Client: How does a nanobody grip a site where exposed backbone and nonpolar patches lie among charges of both signs? My target is ribosomal protein L7AE from Bacillota.

Target sequence: MAIDKLATATEKTVGFKQTKKAIEKGKAKLVFLAKDADDHIFNPLLELCQQKGVVYEIVDTMEQLGKASGIQVGAAAAAVIEE

Starting nanobody: EVQLVESGGGLVQAGESLRLSCAASGSISGLATMGWYRQPPGKQREGVAAINNRGNTIYAESVKGRFAISKANAKNTVYLQMNSLRPEDTAVYYCKVNQLRSDYWGQGTQVTVSS

The two are predicted to dock like this:
């Protein structure tokens, strides 16, 4: 799955604030959004990805995304940072 | 509801090319992101390529330079051109569409590359 790029990425962000900043600065190559994330987290990031033209992927749960990001808690969003 | 149908898979020799198609039916917005995934025998499904509504693309490192994703917006169809195929590209290839908060998957098409 594309989520494997997150697990092996050299540079990545995890969480709303880091991911939002990466998208805004044009550094996010691939963004992941958890389907069960709060609307106040999910919707702004989705809109930002569309506005900035960033490819995004939907992950079923925050638990799955957190695990793929290498953390022991759920994550609502994450991004792969690459040039 | 969105339905996705993949086609173009088959058996080929190493070094040959195949072109996969994924036709989407139903209500598709122009904001959709479309992509290809594959599941090699006995392995987890992995991402291959994706293209968004602006034409920006991303590829797995293992296929970069060999595969090309494109789309025909008027037909709601995404394509995967697979060149210089290798036996390790053998997998069931799935189309996926992200539309707003929803995702949709196709049934998969088998690609087999023999040496």
């Amino acid at each position: 799955m594309a989520i494997d790029k997150l697990a092996t990425a050299t540079e990545k962000t995890v969480g709303f604030k880091q991911t939002k900043k990466a998208i805004e600065k044009g550094k996010a190559k691939l963004v992941f959004l958890a389907k069960d994330a709060d609307d106040h987290i999910f919707n702004p990031l989705l809109e930002l990805c569309q506005q900035k033209g960033v490819v995004y992927e939907i992950v079923d749960t925050m638990e799955q995304l957190g695990k793929a990001s290498g953390i022991q808690v759920g994550a609502a969003a994450a991004a792969v940072i690459e040039e | 509801e969105v339905q996705l149908v993949e086609s173009g898979g088959g058996l080929v020799q190493a070094g040959e090319s195949l072109r996969l198609s994924c036709a989407a039916s139903g209500s598709i917005s122009g904001l959709a992101t479309m992509g290809w995934y594959r599941q090699p025998p006995g392995k987890q499904r992995e991402g291959v390529a994706a293209i968004n509504n602006r034409g920006n693309t991303i590829y797995a490192e293992s296929v970069k330079g060999r595969f090309a994703i494109s789309k025909a917006n008027a037909k709601n169809t995404v394509y995967l051109q697979m060149n210089s195929l290798r036996p390790e590209d053998t997998a069931v290839y799935y189309c996926k569409v992200n539309q707003l908060r929803s995702d949709y998957w196709g049934q998969g098409t088998q690609v087999t590359v023999s040496s």

Consultant: It has to supply hydrogen-bond partners and complementary charges to replace the water it displaces. All structures and binding effects here are computed from modelled interfaces, not measured. Numbering is sequential along each chain, with no antibody scheme.

At the start, the binder's CDR2 lies against the target's G53 and V55. In CDR3, its K96 pairs with target E57, N98 meets target Y56, and R101 reaches target D39.

Client: What happens with T to F at position 33, N to D at 56 and I to S at 58?

Consultant: The design is predicted to impair binding severely. In the parent, the binder's N56 hydrogen-bonds to the backbone of target G53, and its I58 rests on target K29, L30 and V55. Aspartate lacks the amide donor and serine the nonpolar bulk, but no reliable pose emerges to separate the three changes.

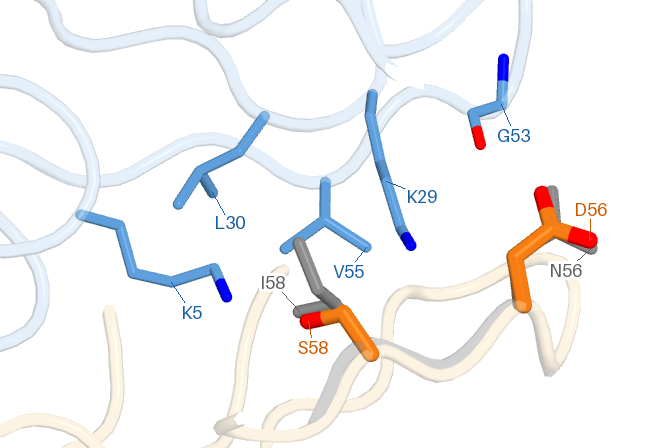
The changes I to S at 58 and N to D at 56 are overlaid on the parent's pose near target K29, L30, G53 and V55, with old side chains gray, new ones orange and target residues blue. The close-ups each come from a single predicted structure, whose polar contacts are dashed; the description keeps to bonds found in a majority of the models.

Client: And N to S at position 52?

Consultant: This is predicted to improve binding, so it becomes the parent. Serine keeps the bond to target G53's backbone and the contact with V55, and now nestles against G53. The binder's N53 gains a bond to target Q50's backbone, although some CDR3 contacts go. A smaller residue may let CDR2 settle closer.

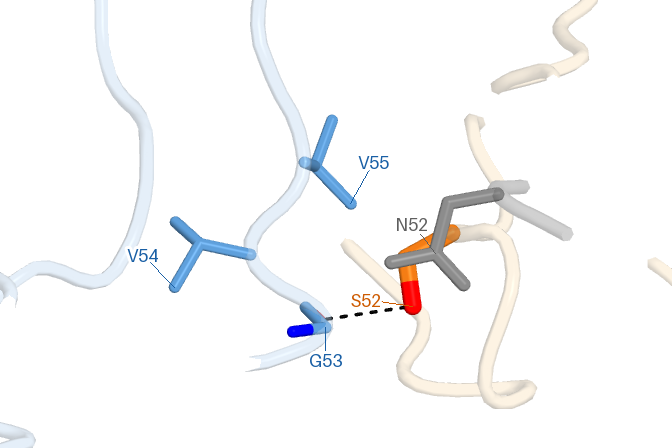
The change N to S at 52 is shown with target G53, V54 and V55.

Client: What about T to N at position 33, S to P at 52 and R to D at 101?

Consultant: Together they are predicted to weaken binding drastically, with no dependable pose. Proline removes the hydroxyl that bonds to target G53, and aspartate replaces the partner of target D39 with a like charge. Either could be responsible, as could the change at 33.

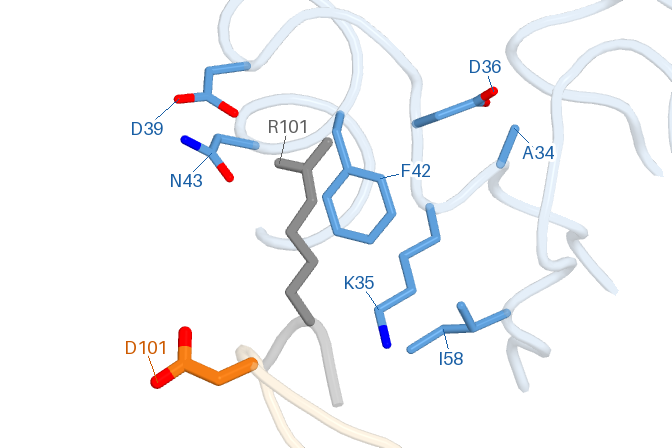
The change R to D at 101 is overlaid on the parent's pose near target K35, D39 and F42.

Client: Suppose we change N to Y at position 53.

Consultant: That alone is predicted to impair binding greatly. The asparagine lies against target Q50 and bonds to its backbone. Tyrosine yields no trustworthy pose, so I can only infer that a large ring fits poorly there.

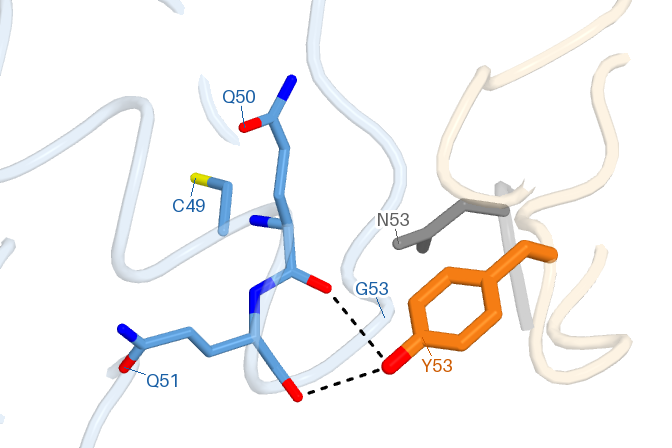
The change N to Y at 53 is shown with target C49, Q50, Q51 and G53.

Client: How do I to V at position 58 and R to Y at 101 fare?

Consultant: They are predicted to weaken binding. The shorter valine keeps target K5 and V55 but loses M1, K29 and L30. Tyrosine touches target F42 and N43, but gives up arginine's salt bridge to D39 and its bonds to the backbone of K35 and A37.

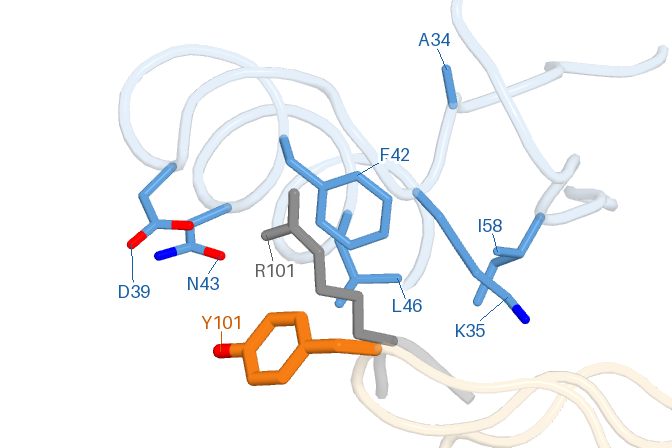
The change R to Y at 101 is shown with target K35, D39, F42 and N43.

Client: Then N to D at position 53, with I to D at 58?

Consultant: This pair is predicted to impair binding sharply. The binder's D58 forms salt bridges with target K5 and K29 but abandons the nonpolar contacts, while its D53 loses the bond to target Q50. Exposed charge pairs probably cannot repay those losses.

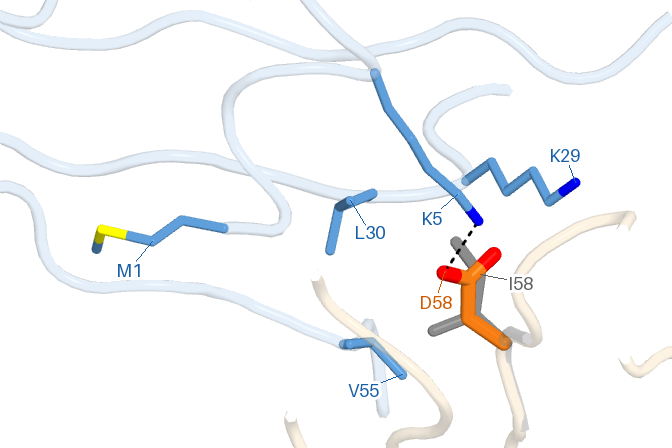
The change I to D at 58 is shown with target K5, K29, L30 and V55.

Client: And I to E at position 58, with Y to A at 59?

Consultant: The design is predicted to weaken binding. Glutamate pairs with target K5 and still touches M1, K29 and V55, but loses L30. The binder's A59 gains a backbone bond to target K5. Placing a charge against a partly nonpolar patch may cost more than the new bonds return.

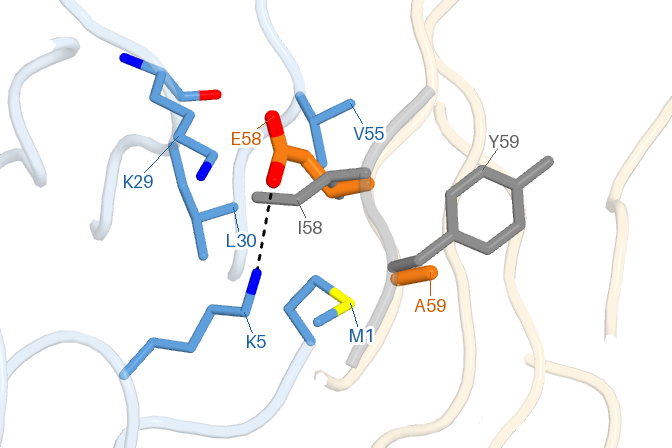
The changes I to E at 58 and Y to A at 59 are shown with target M1, K5, K29, L30 and V55.

Client: What of R to K at position 54 and D to E at 103?

Consultant: These are predicted to strengthen binding, and both carry forward. Lysine, like arginine, bonds to target Q51's backbone and touches G53. Glutamate merely grazes target I58, where aspartate had no lasting contact. Elsewhere, binder S52 gains target V54 and binder R101 gains packing on target K35, but neither change can be credited alone.

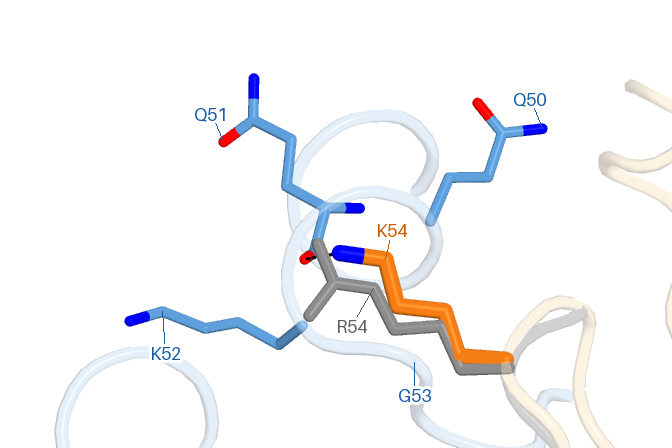
The change R to K at 54 is shown with target Q50, Q51, K52 and G53.

Client: What follows from K to S at position 54 and N to S at 98?

Consultant: They are predicted to impair binding heavily. The binder's S54 loses the bond to target Q51 and hardly reaches G53. Its S98 keeps a main-chain bond to target Y56, but the bond from the asparagine side chain is gone. Both serines seem too short, and contacts with target M1 and V54 also disappear.

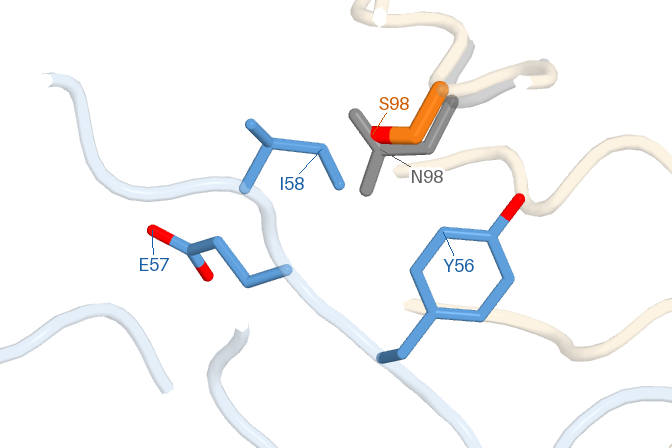
The change N to S at 98 is shown with target Y56, E57 and I58.

Client: Consider I to L at position 51, L to F at 100 and R to K at 101.

Consultant: That set is predicted to weaken binding. Position 51 stays marginal, and phenylalanine adds contact with target L46. Lysine keeps the salt bridge to target D39 but loses the bond to A37 and the packing on K35. Arginine's broader, multi-donor head may matter beyond its charge.

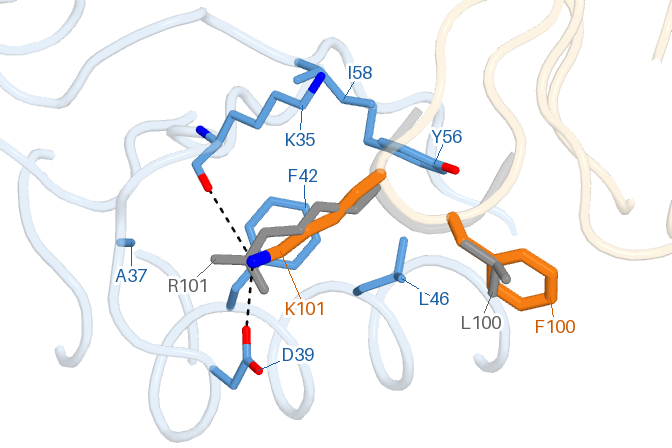
The changes R to K at 101 and L to F at 100 are shown with target K35, A37, D39, F42 and L46.

Client: And A to G at position 50, L to I at 100 and R to E at 101?

Consultant: The design is predicted to impair binding severely, and it has no convincing pose. Repulsion between the new glutamate and target D39 is a plausible cause, though the other changes may contribute.

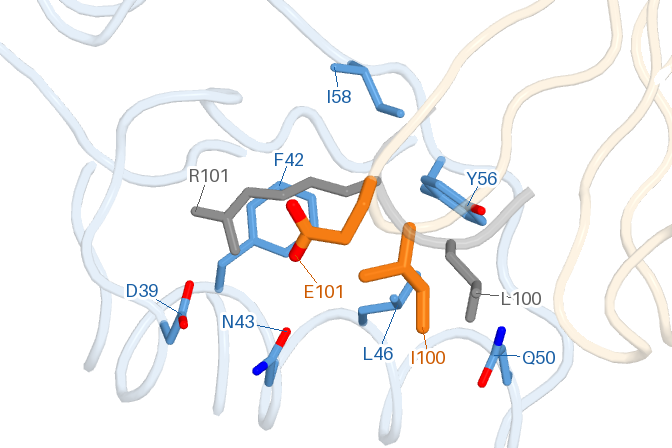
The changes R to E at 101 and L to I at 100 are overlaid on the parent's pose near target D39, F42, L46 and Y56.

Client: What does Y to E at position 59 do?

Consultant: It is predicted to leave binding about the same, so the parent stays. Both side chains only brush target K5, which suggests that little depends on them.

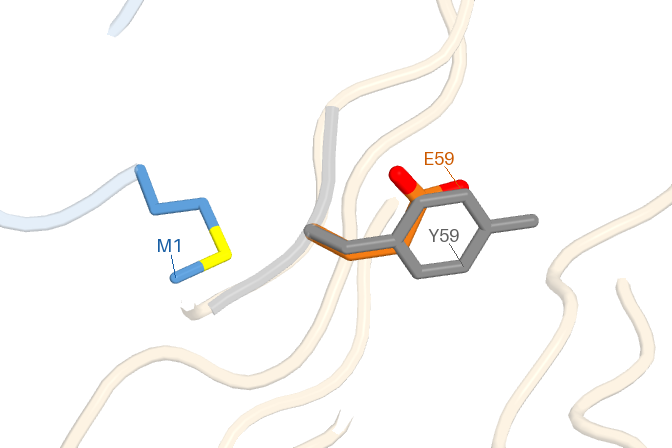
The change Y to E at 59 is shown with target M1.

Client: How about T to Y at position 33, N to Y at 98 and R to L at 101?

Consultant: These are predicted to weaken binding greatly. The tyrosines make new bonds, from 33 to target E57 and from 98 to target I58's backbone, but position 98 loses its bonds to target Y56. Leucine keeps only target F42 from arginine's network. The added rings apparently cannot compensate.

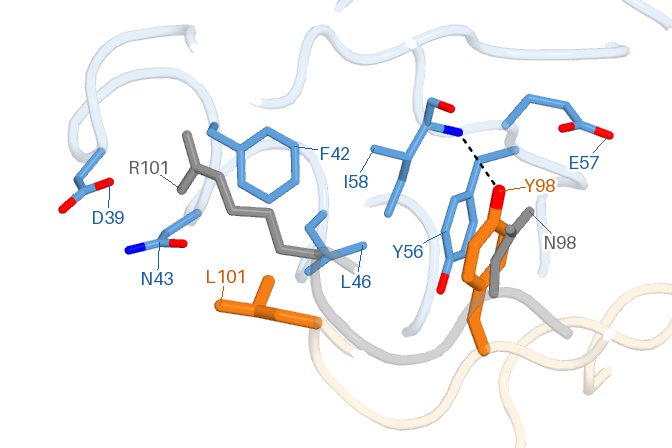
The changes R to L at 101 and N to Y at 98 are shown with target D39, F42, Y56, E57 and I58.

Client: Take L to V at position 31, I to L at 51 and L to E at 100.

Consultant: They are predicted to impair binding. Valine still touches target Q50, position 51 stays peripheral, and glutamate keeps the main-chain bond to target Y56. Contacts shift around target M1, but nothing clearly explains the decline.

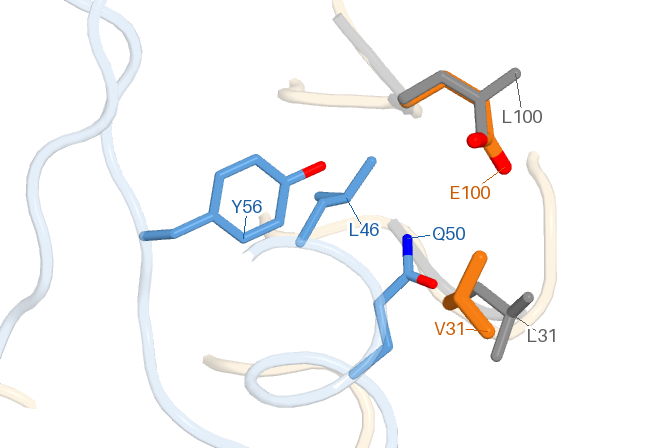
The changes L to E at 100 and L to V at 31 are shown with target L46, Q50 and Y56.

Client: And K to L at position 54, Y to K at 59 and L to N at 100?

Consultant: This design is predicted to improve binding and becomes the parent. Leucine stays on target G53 without the bond to Q51, so that bond appears dispensable. Lysine only skims target K5, and asparagine keeps the main-chain bond to target Y56. The contacts do not account for the gain.

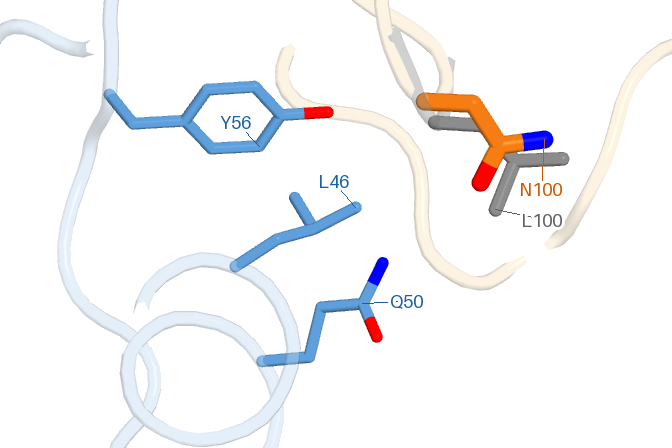
The change L to N at 100 is shown with target L46, Q50 and Y56.

Client: What about K to Y at position 59?

Consultant: Restoring tyrosine is predicted to make little difference to binding, and lysine stays. Neither has more than glancing contact with the target. The preceding gain therefore probably comes from position 54, 100 or both.

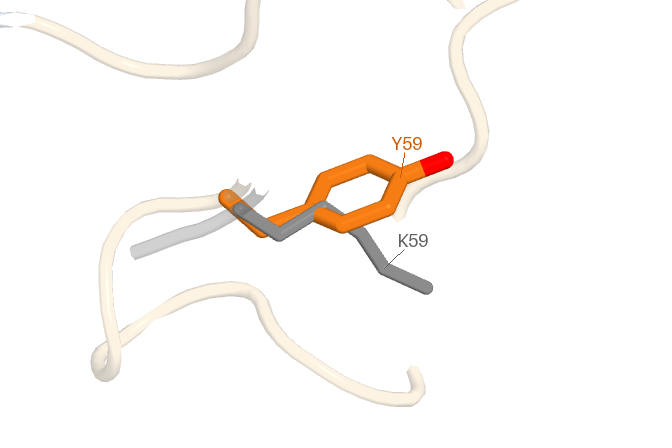
The change K to Y at 59 is shown, with no target residue close enough to draw.

Client: How do I to V at position 51 and N to H at 53 compare?

Consultant: They are predicted to weaken binding. Histidine preserves the bond and packing at target Q50, and position 51 remains marginal. However, binder S52 loses target V54, and binder K64 approaches the like-charged target K5. The loop may be shifting, though the cause is uncertain.

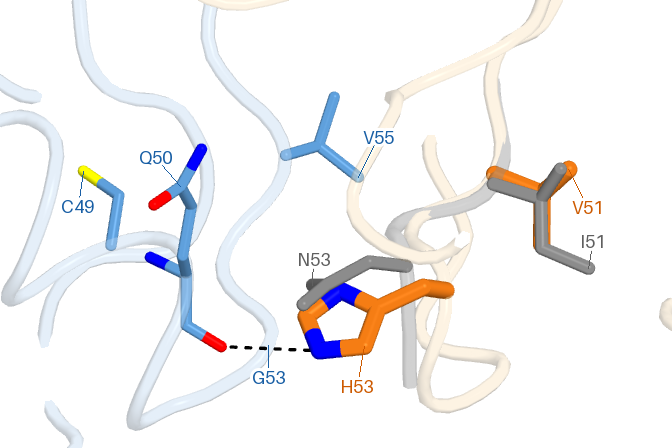
The changes N to H at 53 and I to V at 51 are shown with target Q50, G53 and V55.

Client: And L to N at position 54, K to N at 96 and N to L at 98?

Consultant: The combination is predicted to impair binding substantially. Position 54 still touches target G53, but 96 loses its salt bridge to target E57. Leucine at 98 lies against target Y56 and I58 without the former bonds to Y56 and E57. Losing these polar anchors is the likeliest explanation.

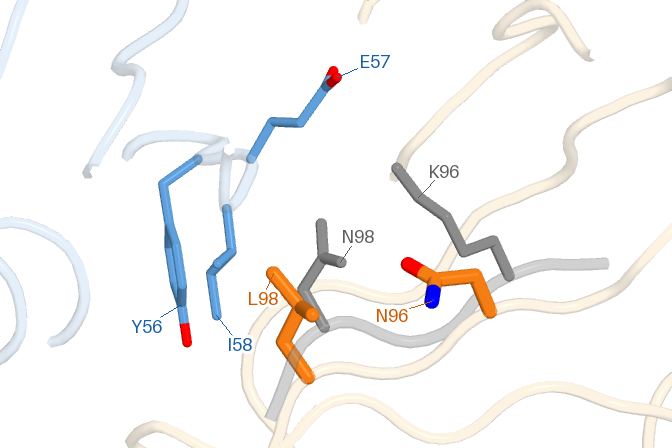
The changes N to L at 98 and K to N at 96 are shown with target Y56, E57 and I58.

Client: Which design is best overall?

Consultant: It is the one carrying N to S at position 52, R to L at 54, Y to K at 59, L to N at 100 and D to E at 103. It is predicted to strengthen binding greatly over the start, with a confidently modelled interface.

Final sequence: EVQLVESGGGLVQAGESLRLSCAASGSISGLATMGWYRQPPGKQREGVAAISNLGNTIKAESVKGRFAISKANAKNTVYLQMNSLRPEDTAVYYCKVNQNRSEYWGQGTQVTVSS

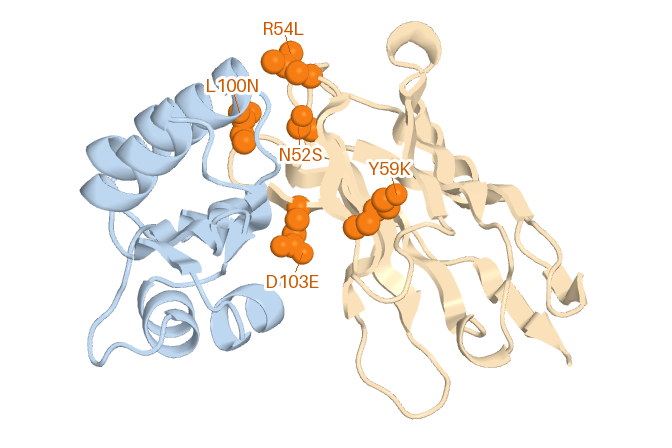
The final complex shows the target in pale blue and the binder in pale orange, with side chains that differ from the start as orange spheres.

Client: So what does this target want from a binder?

Consultant: The predictions favor compact polar residues against its exposed backbone: binder S52 and N56 at target G53, and binder N53 at target Q50. They favor isoleucine at binder position 58, covering target K29, L30 and V55. In CDR3, they favor K96 opposite target E57, N98 bonding to target Y56, and R101 engaging target K35, A37, D39 and F42. Binder position 59 is tolerant, and 54 accepts lysine or leucine.

Most of this evidence comes from combined changes, so individual preferences remain inferences. The predictions argue against a large ring at binder position 53, a shorter or acidic residue at 58, removing the polar groups at 96 and 98, and replacing the arginine at 101, especially with an acid.